# Reading a nanobody's interface with a tetratricopeptide repeat protein

The starting design is a nanobody of 125 residues that sits against the helices of a tetratricopeptide repeat protein. Every structure and outcome here is computed, so each statement about binding is a model's prediction, not a measurement.

Target: MVDEELAVKAAQCIMSGDYMGAMENFEAIIDAHGDSPVGYHGWAEAALFEIQANGNFDEKGNERINEGQVAAYFQKAAKMDPESTEYQAALANALIEFDRIPKAIRELKKLKELGDSSDEFDVTADLFQAAKMLIDNIDFKTNFDRSEAFAKQFIPVAVEFAFLGMGFASTEEAVEYLALEE

Starting nanobody: EVQLVESGGGLVQPGGSLRLSCAASGVLANSPFAGWFRQAPGKGREFVATHIDIDGDVRTNYADSVKGRFTISRDNAGNSVYLQMNSLRAEDTAVYYCLFILVEDDEELEVDFYWGQGTQVTVSS

Structure prediction before any mutation:
Amino acid sequence: MVDEELAVKAAQCIMSGDYMGAMENFEAIIDAHGDSPVGYHGWAEAALFEIQANGNFDEKGNERINEGQVAAYFQKAAKMDPESTEYQAALANALIEFDRIPKAIRELKKLKELGDSSDEFDVTADLFQAAKMLIDNIDFKTNFDRSEAFAKQFIPVAVEFAFLGMGFASTEEAVEYLALEE
Amino acid sequence: EVQLVESGGGLVQPGGSLRLSCAASGVLANSPFAGWFRQAPGKGREFVATHIDIDGDVRTNYADSVKGRFTISRDNAGNSVYLQMNSLRAEDTAVYYCLFILVEDDEELEVDFYWGQGTQVTVSS
Repeated sequence: MVDEELAVKAAQCIMSGDYMGAMENFEAIIDAHGDSPVGYHGWAEAALFEIQANGNFDEKGNERINEGQVAAYFQKAAKMDPESTEYQAALANALIEFDRIPKAIRELKKLKELGDSSDEFDVTADLFQAAKMLIDNIDFKTNFDRSEAFAKQFIPVAVEFAFLGMGFASTEEAVEYLALEE
Repeated sequence: EVQLVESGGGLVQPGGSLRLSCAASGVLANSPFAGWFRQAPGKGREFVATHIDIDGDVRTNYADSVKGRFTISRDNAGNSVYLQMNSLRAEDTAVYYCLFILVEDDEELEVDFYWGQGTQVTVSS
């Protein structure tokens, strides 16, 4: 099928470091099958590869790839297949990468709910990777000082995901690791 | 259930060597698309080396920073992909992830990205 050929080309592009080429092939899949999550998710993954490899700002300081669009395409795929832990985890990870932390936490809670209703171990592994990314990419001191309301919402969630992701023996250990000092 | 398991990371002195392994199970063993990526602290995930095998037509790609020092290979019988890292430098310090991309078109098109859990490589004197 033409669609399979486009997907194979997109994967070849990714594996050859041609992330813009991968995006073009996934965009063609979107054009042909706008009712499928595959093109949206693939485009967003390729875009994230490009941003990570080459940065996202041109010589004038303008975004080359709209990070909001990347997150929106991940979200669109997750909405199209709401049972997919992979799409939900990809959305959460992208939001962490773009420093959209409050929204990332909401999406991690949804991923945990999917895991609680699942018999499969791989959901726990997805939560573990997302928690690790959250811990590694968040400045908890800066976020903690912004408001009491933010701190009350954020700190308990970060500690819960630290338990899921890092295997800490106590909440005191998780708080210490996350650098949640007063 | 499909899984990827990396191994072979560790602490090594500059100029040393390490060999990373990524064992794939299930349908991933038949995927033509395998590779290694890495992420250093505070940086984005970086392409390192990839191995594409479509019907025996093998192509490998390397980041400029590792060309001539790293070699990717794949043991089709063992369902493993390897990264031989020679002449290691401090800037090679990172968590190394294997990636398989699986494309399937049975009932509907699926494109899935399977990442390993990562293995730490630290190059320090």

Numbering runs sequentially along each chain, without an antibody scheme. The binder's F33, T50, I52, L99 and I101 gather around target M15. CDR3 reaches across target A7, I29 and V38, while binder F37, F113 and W115 meet target F49. Each round swaps binder residues in the baseline, the best design so far.

## Round 1: V103I

What does one more carbon do at this CDR3 position?

Prediction: V103I scores level with the baseline. Isoleucine rests on target A7 and V8 just as valine does, so the extra methyl group seems to find nothing new to touch. Valine stays.

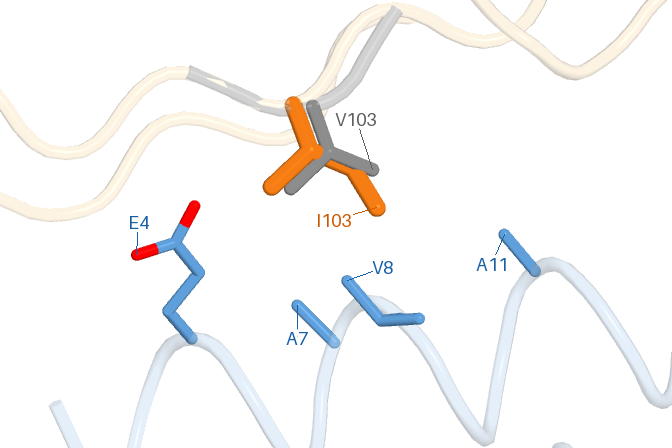
V103I near target E4, A7, V8 and A11, with the old side chain gray, the new one orange and target residues blue. Each close-up shows one of several predicted models, with close polar atoms joined by dashes; a bond that most other predictions lack is treated as absent in the text.

## Round 2: F33V, L109R, D112H

What follows from shrinking a CDR1 side chain and changing charges in CDR3?

Prediction: Computed affinity falls sharply, and no reliable pose emerges. In the baseline, F33 covers target A11, Q12 and M15, L109 lies against D3, A7, I29 and V38, and D112 sits near E86. Losing the ring or pushing arginine into a largely nonpolar patch could each be costly, but this round cannot separate them.

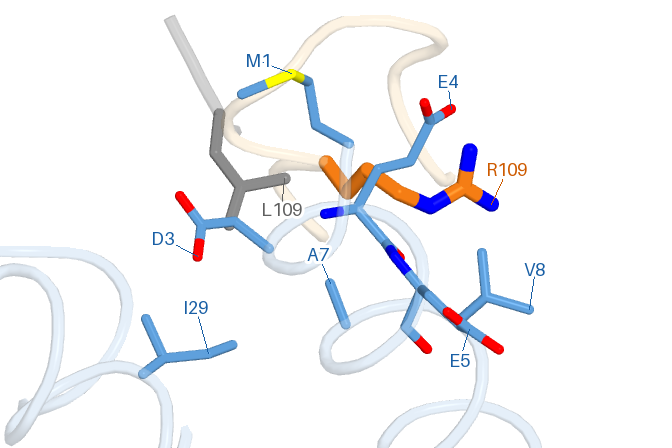
L109R laid onto the earlier pose, near target D3, A7, V8 and I29.

## Round 3: T50I, I54M, L109W

How do larger nonpolar residues fare in CDR2 and CDR3?

Prediction: The variant scores far below the baseline, with no dependable placement. T50 normally touches target M15 and hydrogen-bonds to its backbone, while I54 touches Q12. Isoleucine lacks threonine's hydroxyl, and tryptophan may crowd the site that L109 fills.

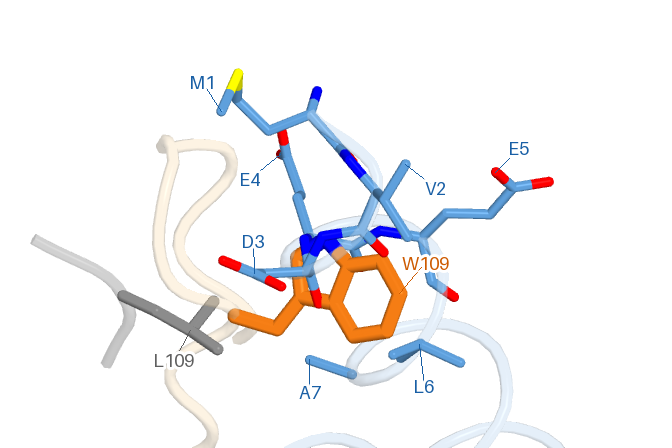
L109W laid onto the earlier pose, near target D3, E4, L6 and A7.

## Round 4: T50F, D105G, Y114M

What about a ring in CDR2, with glycine and methionine in CDR3?

Prediction: These swaps are predicted to impair binding severely, leaving the pose unresolved. Phenylalanine replaces the hydroxyl beside target M15 with bulk, and glycine removes the side chain lying against target E4. Y114 has no steady contact to lose. The blame cannot be assigned to one swap.

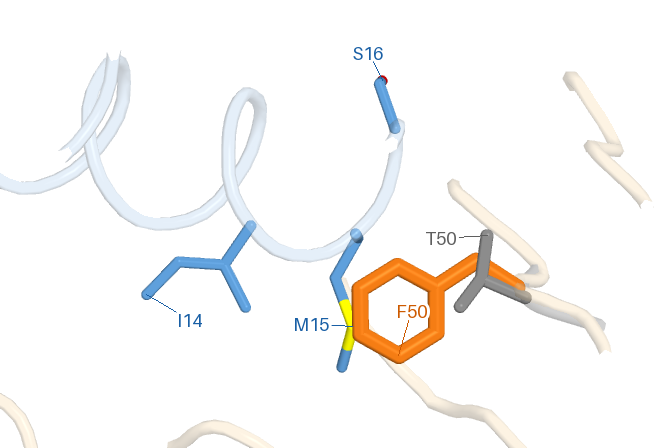
T50F laid onto the earlier pose, near target I14, M15 and S16.

## Round 5: F33M, L109I, F113M

What happens when nonpolar residues in CDR1 and CDR3 change shape?

Prediction: Expected affinity drops steeply, and the model cannot settle the complex. Methionines replace both the ring beside target M15 and F113, which fits against target I14, H41, E45 and F49. Isoleucine also moves the branch point at 109. Hydrophobicity alone appears insufficient.

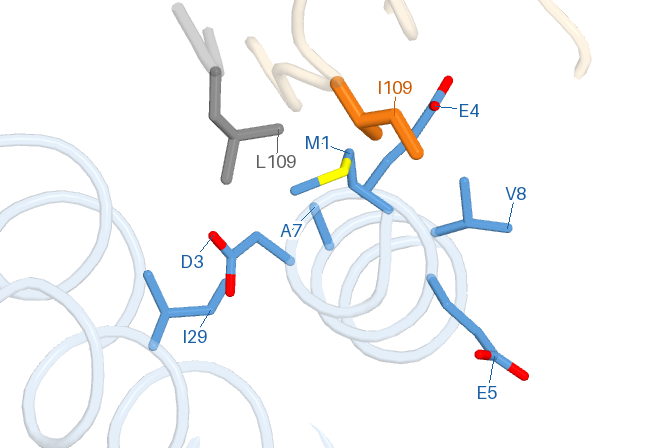
L109I laid onto the earlier pose, near target D3, A7, V8 and I29.

## Round 6: F33L

How does leucine compare with phenylalanine in CDR1?

Prediction: F33L scores far below the baseline and yields no trustworthy pose. Here a lone swap is responsible. The broad, flat ring probably covers target A11, Q12 and M15 in a way that the smaller leucine cannot match.

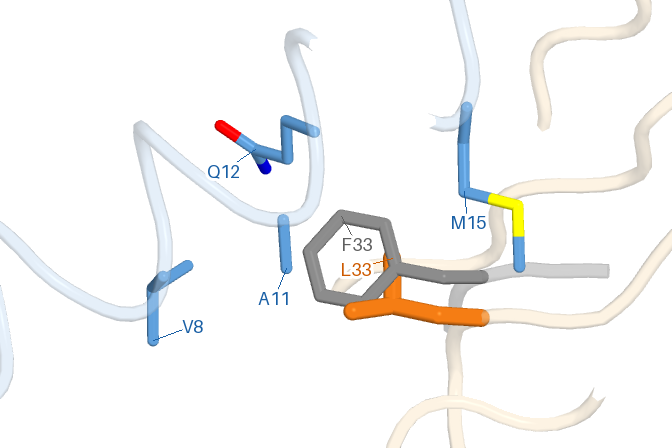
F33L near target V8, A11, Q12 and M15.

## Round 7: I54L, R59E, L99V

What comes of an isomer and a charge reversal in CDR2, plus a shorter CDR3 residue?

Prediction: Predicted affinity falls. E59 forms a hydrogen bond to target S16, where arginine has no steady contact. However, L54 only grazes target V8 and Q12, and V99 scarcely reaches M15, whereas their predecessors sit snugly on Q12 and M15. The looser fit may outweigh the new bond.

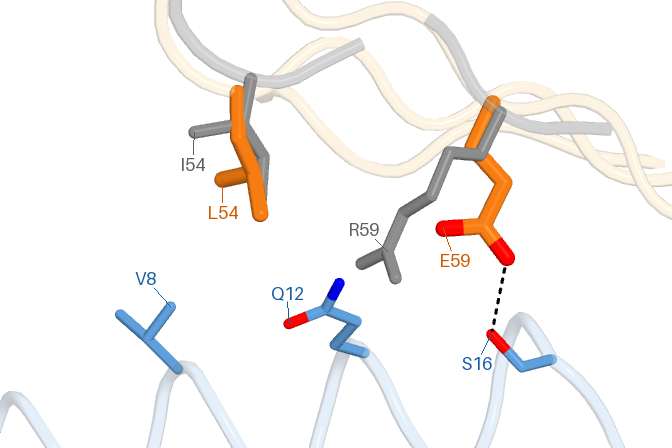
I54L and R59E near target V8, Q12 and S16.

## Round 8: I54V, D55N, E104T

What if CDR2 is trimmed, and CDR2 and CDR3 each lose an acid?

Prediction: The combination is predicted to impair binding heavily, with no convincing pose. Of the original residues, only I54 steadily touches the target, at Q12. The contacts do not explain so large a loss, though altered loop shape is possible.

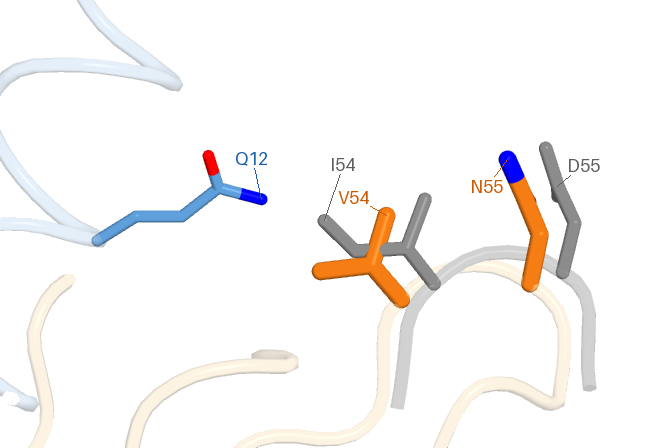
I54V and D55N near target Q12.

## Round 9: F33Y, A34S, Y114E

How do hydroxyls in CDR1 and an acid in CDR3 play out?

Prediction: This design scores far below the baseline and cannot be placed reliably. F33 lies on target M15 and A34 brushes it, so both hydroxyls could land beside a greasy side chain. E114 also adds negative charge against an acidic target. Any of these may contribute.

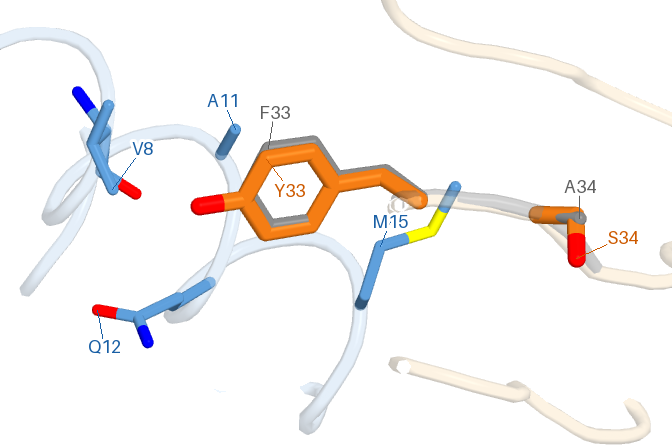
F33Y and A34S laid onto the earlier pose, near target V8, A11, Q12 and M15.

## Round 10: I101Q, D105P, Y114H

What do glutamine, proline and histidine bring to CDR3?

Prediction: Modelled affinity falls a long way, and the pose is uncertain. I101 sits among target A11, I14 and M15, a poor setting for a polar amide. Proline may also bend the loop near target E4, so glutamine need not be the sole cause.

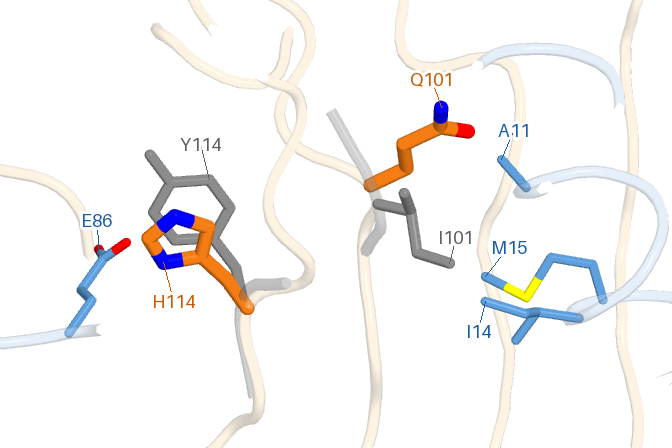
I101Q and Y114H laid onto the earlier pose, near target A11, I14, M15 and E86.

## Round 11: D105N

What does turning this CDR3 acid into an amide do?

Prediction: Predicted affinity is essentially unchanged. Asparagine keeps the contact with target E4 and ends the pairing of like charges, which suggests that this repulsion costs little. The baseline remains the starting design.

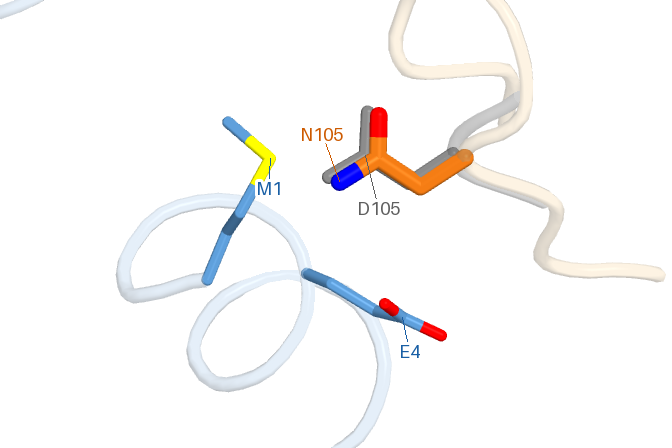
D105N near target M1 and E4.

## Round 12: D112P

How does proline fare in place of another CDR3 acid?

Prediction: D112P is predicted to improve binding. Aspartate sits close to the negative charge of target E86, while proline is neutral and only skims it. Relief of repulsion is a likely reason, perhaps helped by a stiffer loop. This design becomes the baseline.

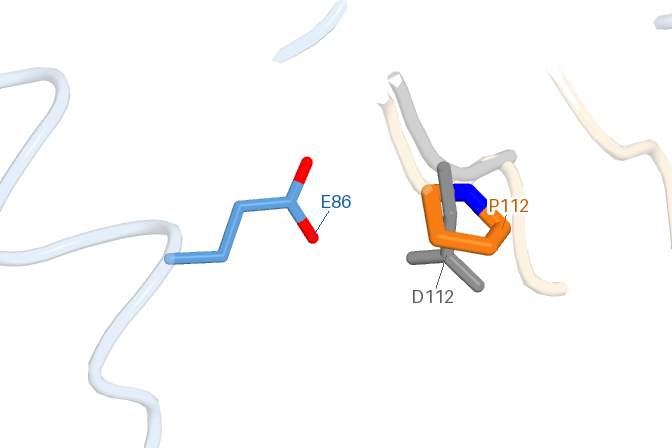
D112P near target E86.

## Round 13: F33L

What does leucine do in CDR1 now that P112 is present?

Prediction: F33L scores below the new baseline. This time the pose holds, and leucine touches target A11, Q12 and M15, but binder N61 loses its hydrogen bond to the M15 backbone. Reaching the same neighbors apparently does not guarantee the same fit.

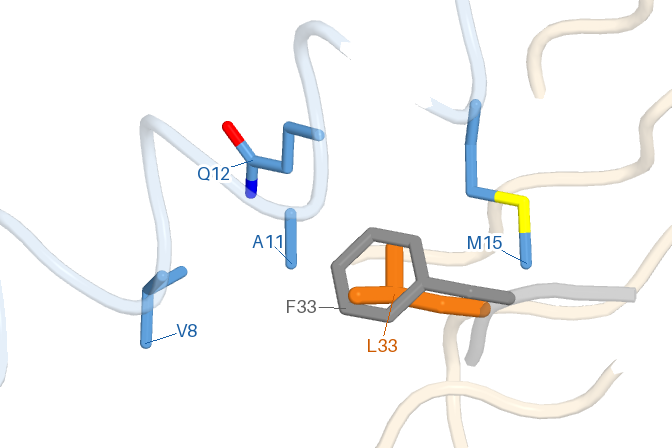
F33L near target V8, A11, Q12 and M15.

## Round 14: F33D

And what about aspartate at that position?

Prediction: Computed affinity plunges, with no credible pose. Aspartate removes the ring and would put a charge beside target A11 and M15. As with leucine, the result points to a preference for a broad nonpolar surface.

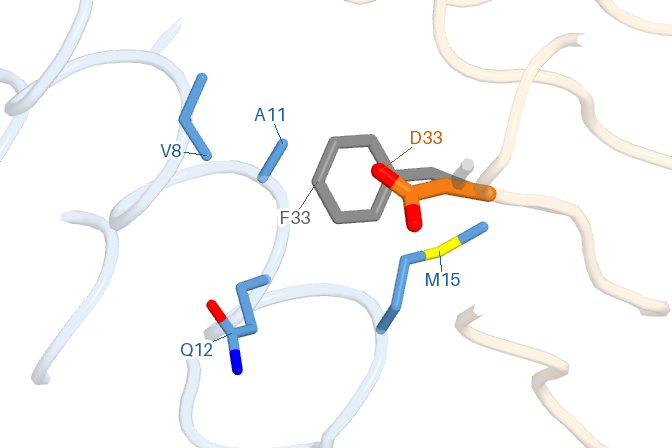
F33D laid onto the earlier pose, near target V8, A11, Q12 and M15.

## Round 15: I54S, D105S, P112N

What happens with small, neutral, polar residues in CDR2 and CDR3?

Prediction: Together they score above the baseline. S105 hydrogen-bonds to target E4, replacing a like-charge pairing, and N112 hydrogen-bonds to E86, which proline only skims. S54 gives up a faint contact with Q12, while binder F113 gains contact with target F49 relative to the baseline. Donors facing the target's acids plausibly help, although no swap is tested alone. All three carry forward.

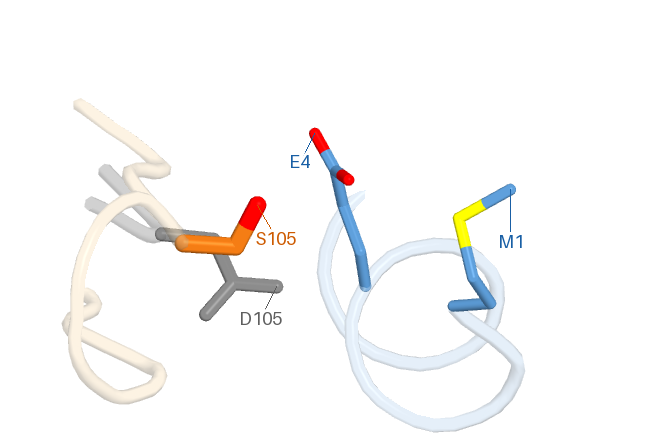
D105S near target M1 and E4.

## Round 16: V103A

What does a smaller side chain do at this CDR3 position?

Prediction: V103A is predicted to impair binding greatly. Alanine still touches target A7, but the pose shifts. The hydrogen bonds from S105 to E4 and from N112 to E86 disappear, as does L109's contact with A7. Since isoleucine is tolerated in round 1, a branched side chain may brace the loop here.

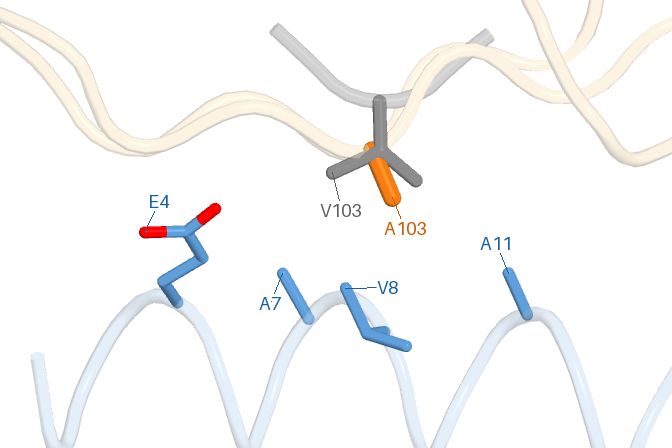
V103A near target E4, A7, V8 and A11.

## What this target asks of a binder

The best design comes from round 15 and differs from the start by I54S, D105S and D112N. It scores far above the starting design, and its modelled interface is confident.

Final nanobody: EVQLVESGGGLVQPGGSLRLSCAASGVLANSPFAGWFRQAPGKGREFVATHIDSDGDVRTNYADSVKGRFTISRDNAGNSVYLQMNSLRAEDTAVYYCLFILVESDEELEVNFYWGQGTQVTVSS

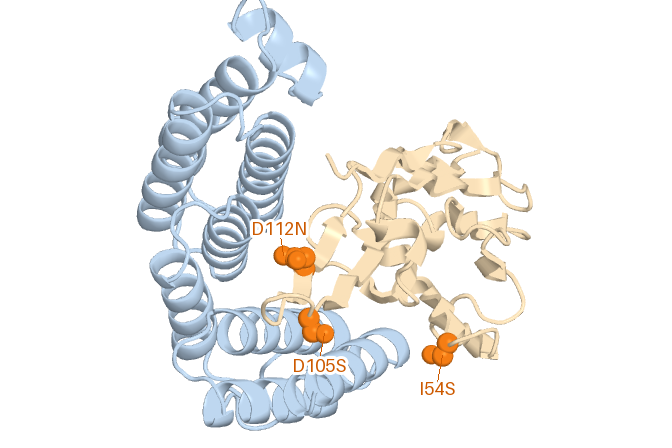
The final complex, with the target pale blue, the binder pale orange and side chains that differ from the start as orange spheres.

The predictions favor a closely fitted nonpolar core around target M15, made of binder F33, I52, L99 and I101, with T50 bonding to the target backbone. Phenylalanine at 33 has the firmest support, since leucine and aspartate each lower predicted affinity on their own.

Along CDR3, the predictions favor valine or a similar branched residue at 103, against target A7. L109 and V111 cover the patch around target V38, and the rings of F37, F113 and W115 meet target F49. These are reasonable to keep, though none is tested alone.

Opposite target E4 and E86, the predictions favor neutral hydrogen-bond donors, here S105 and N112, while position 54 can do without a steady contact. They argue against an acid at 112, a smaller or charged residue at 33, and alanine at 103.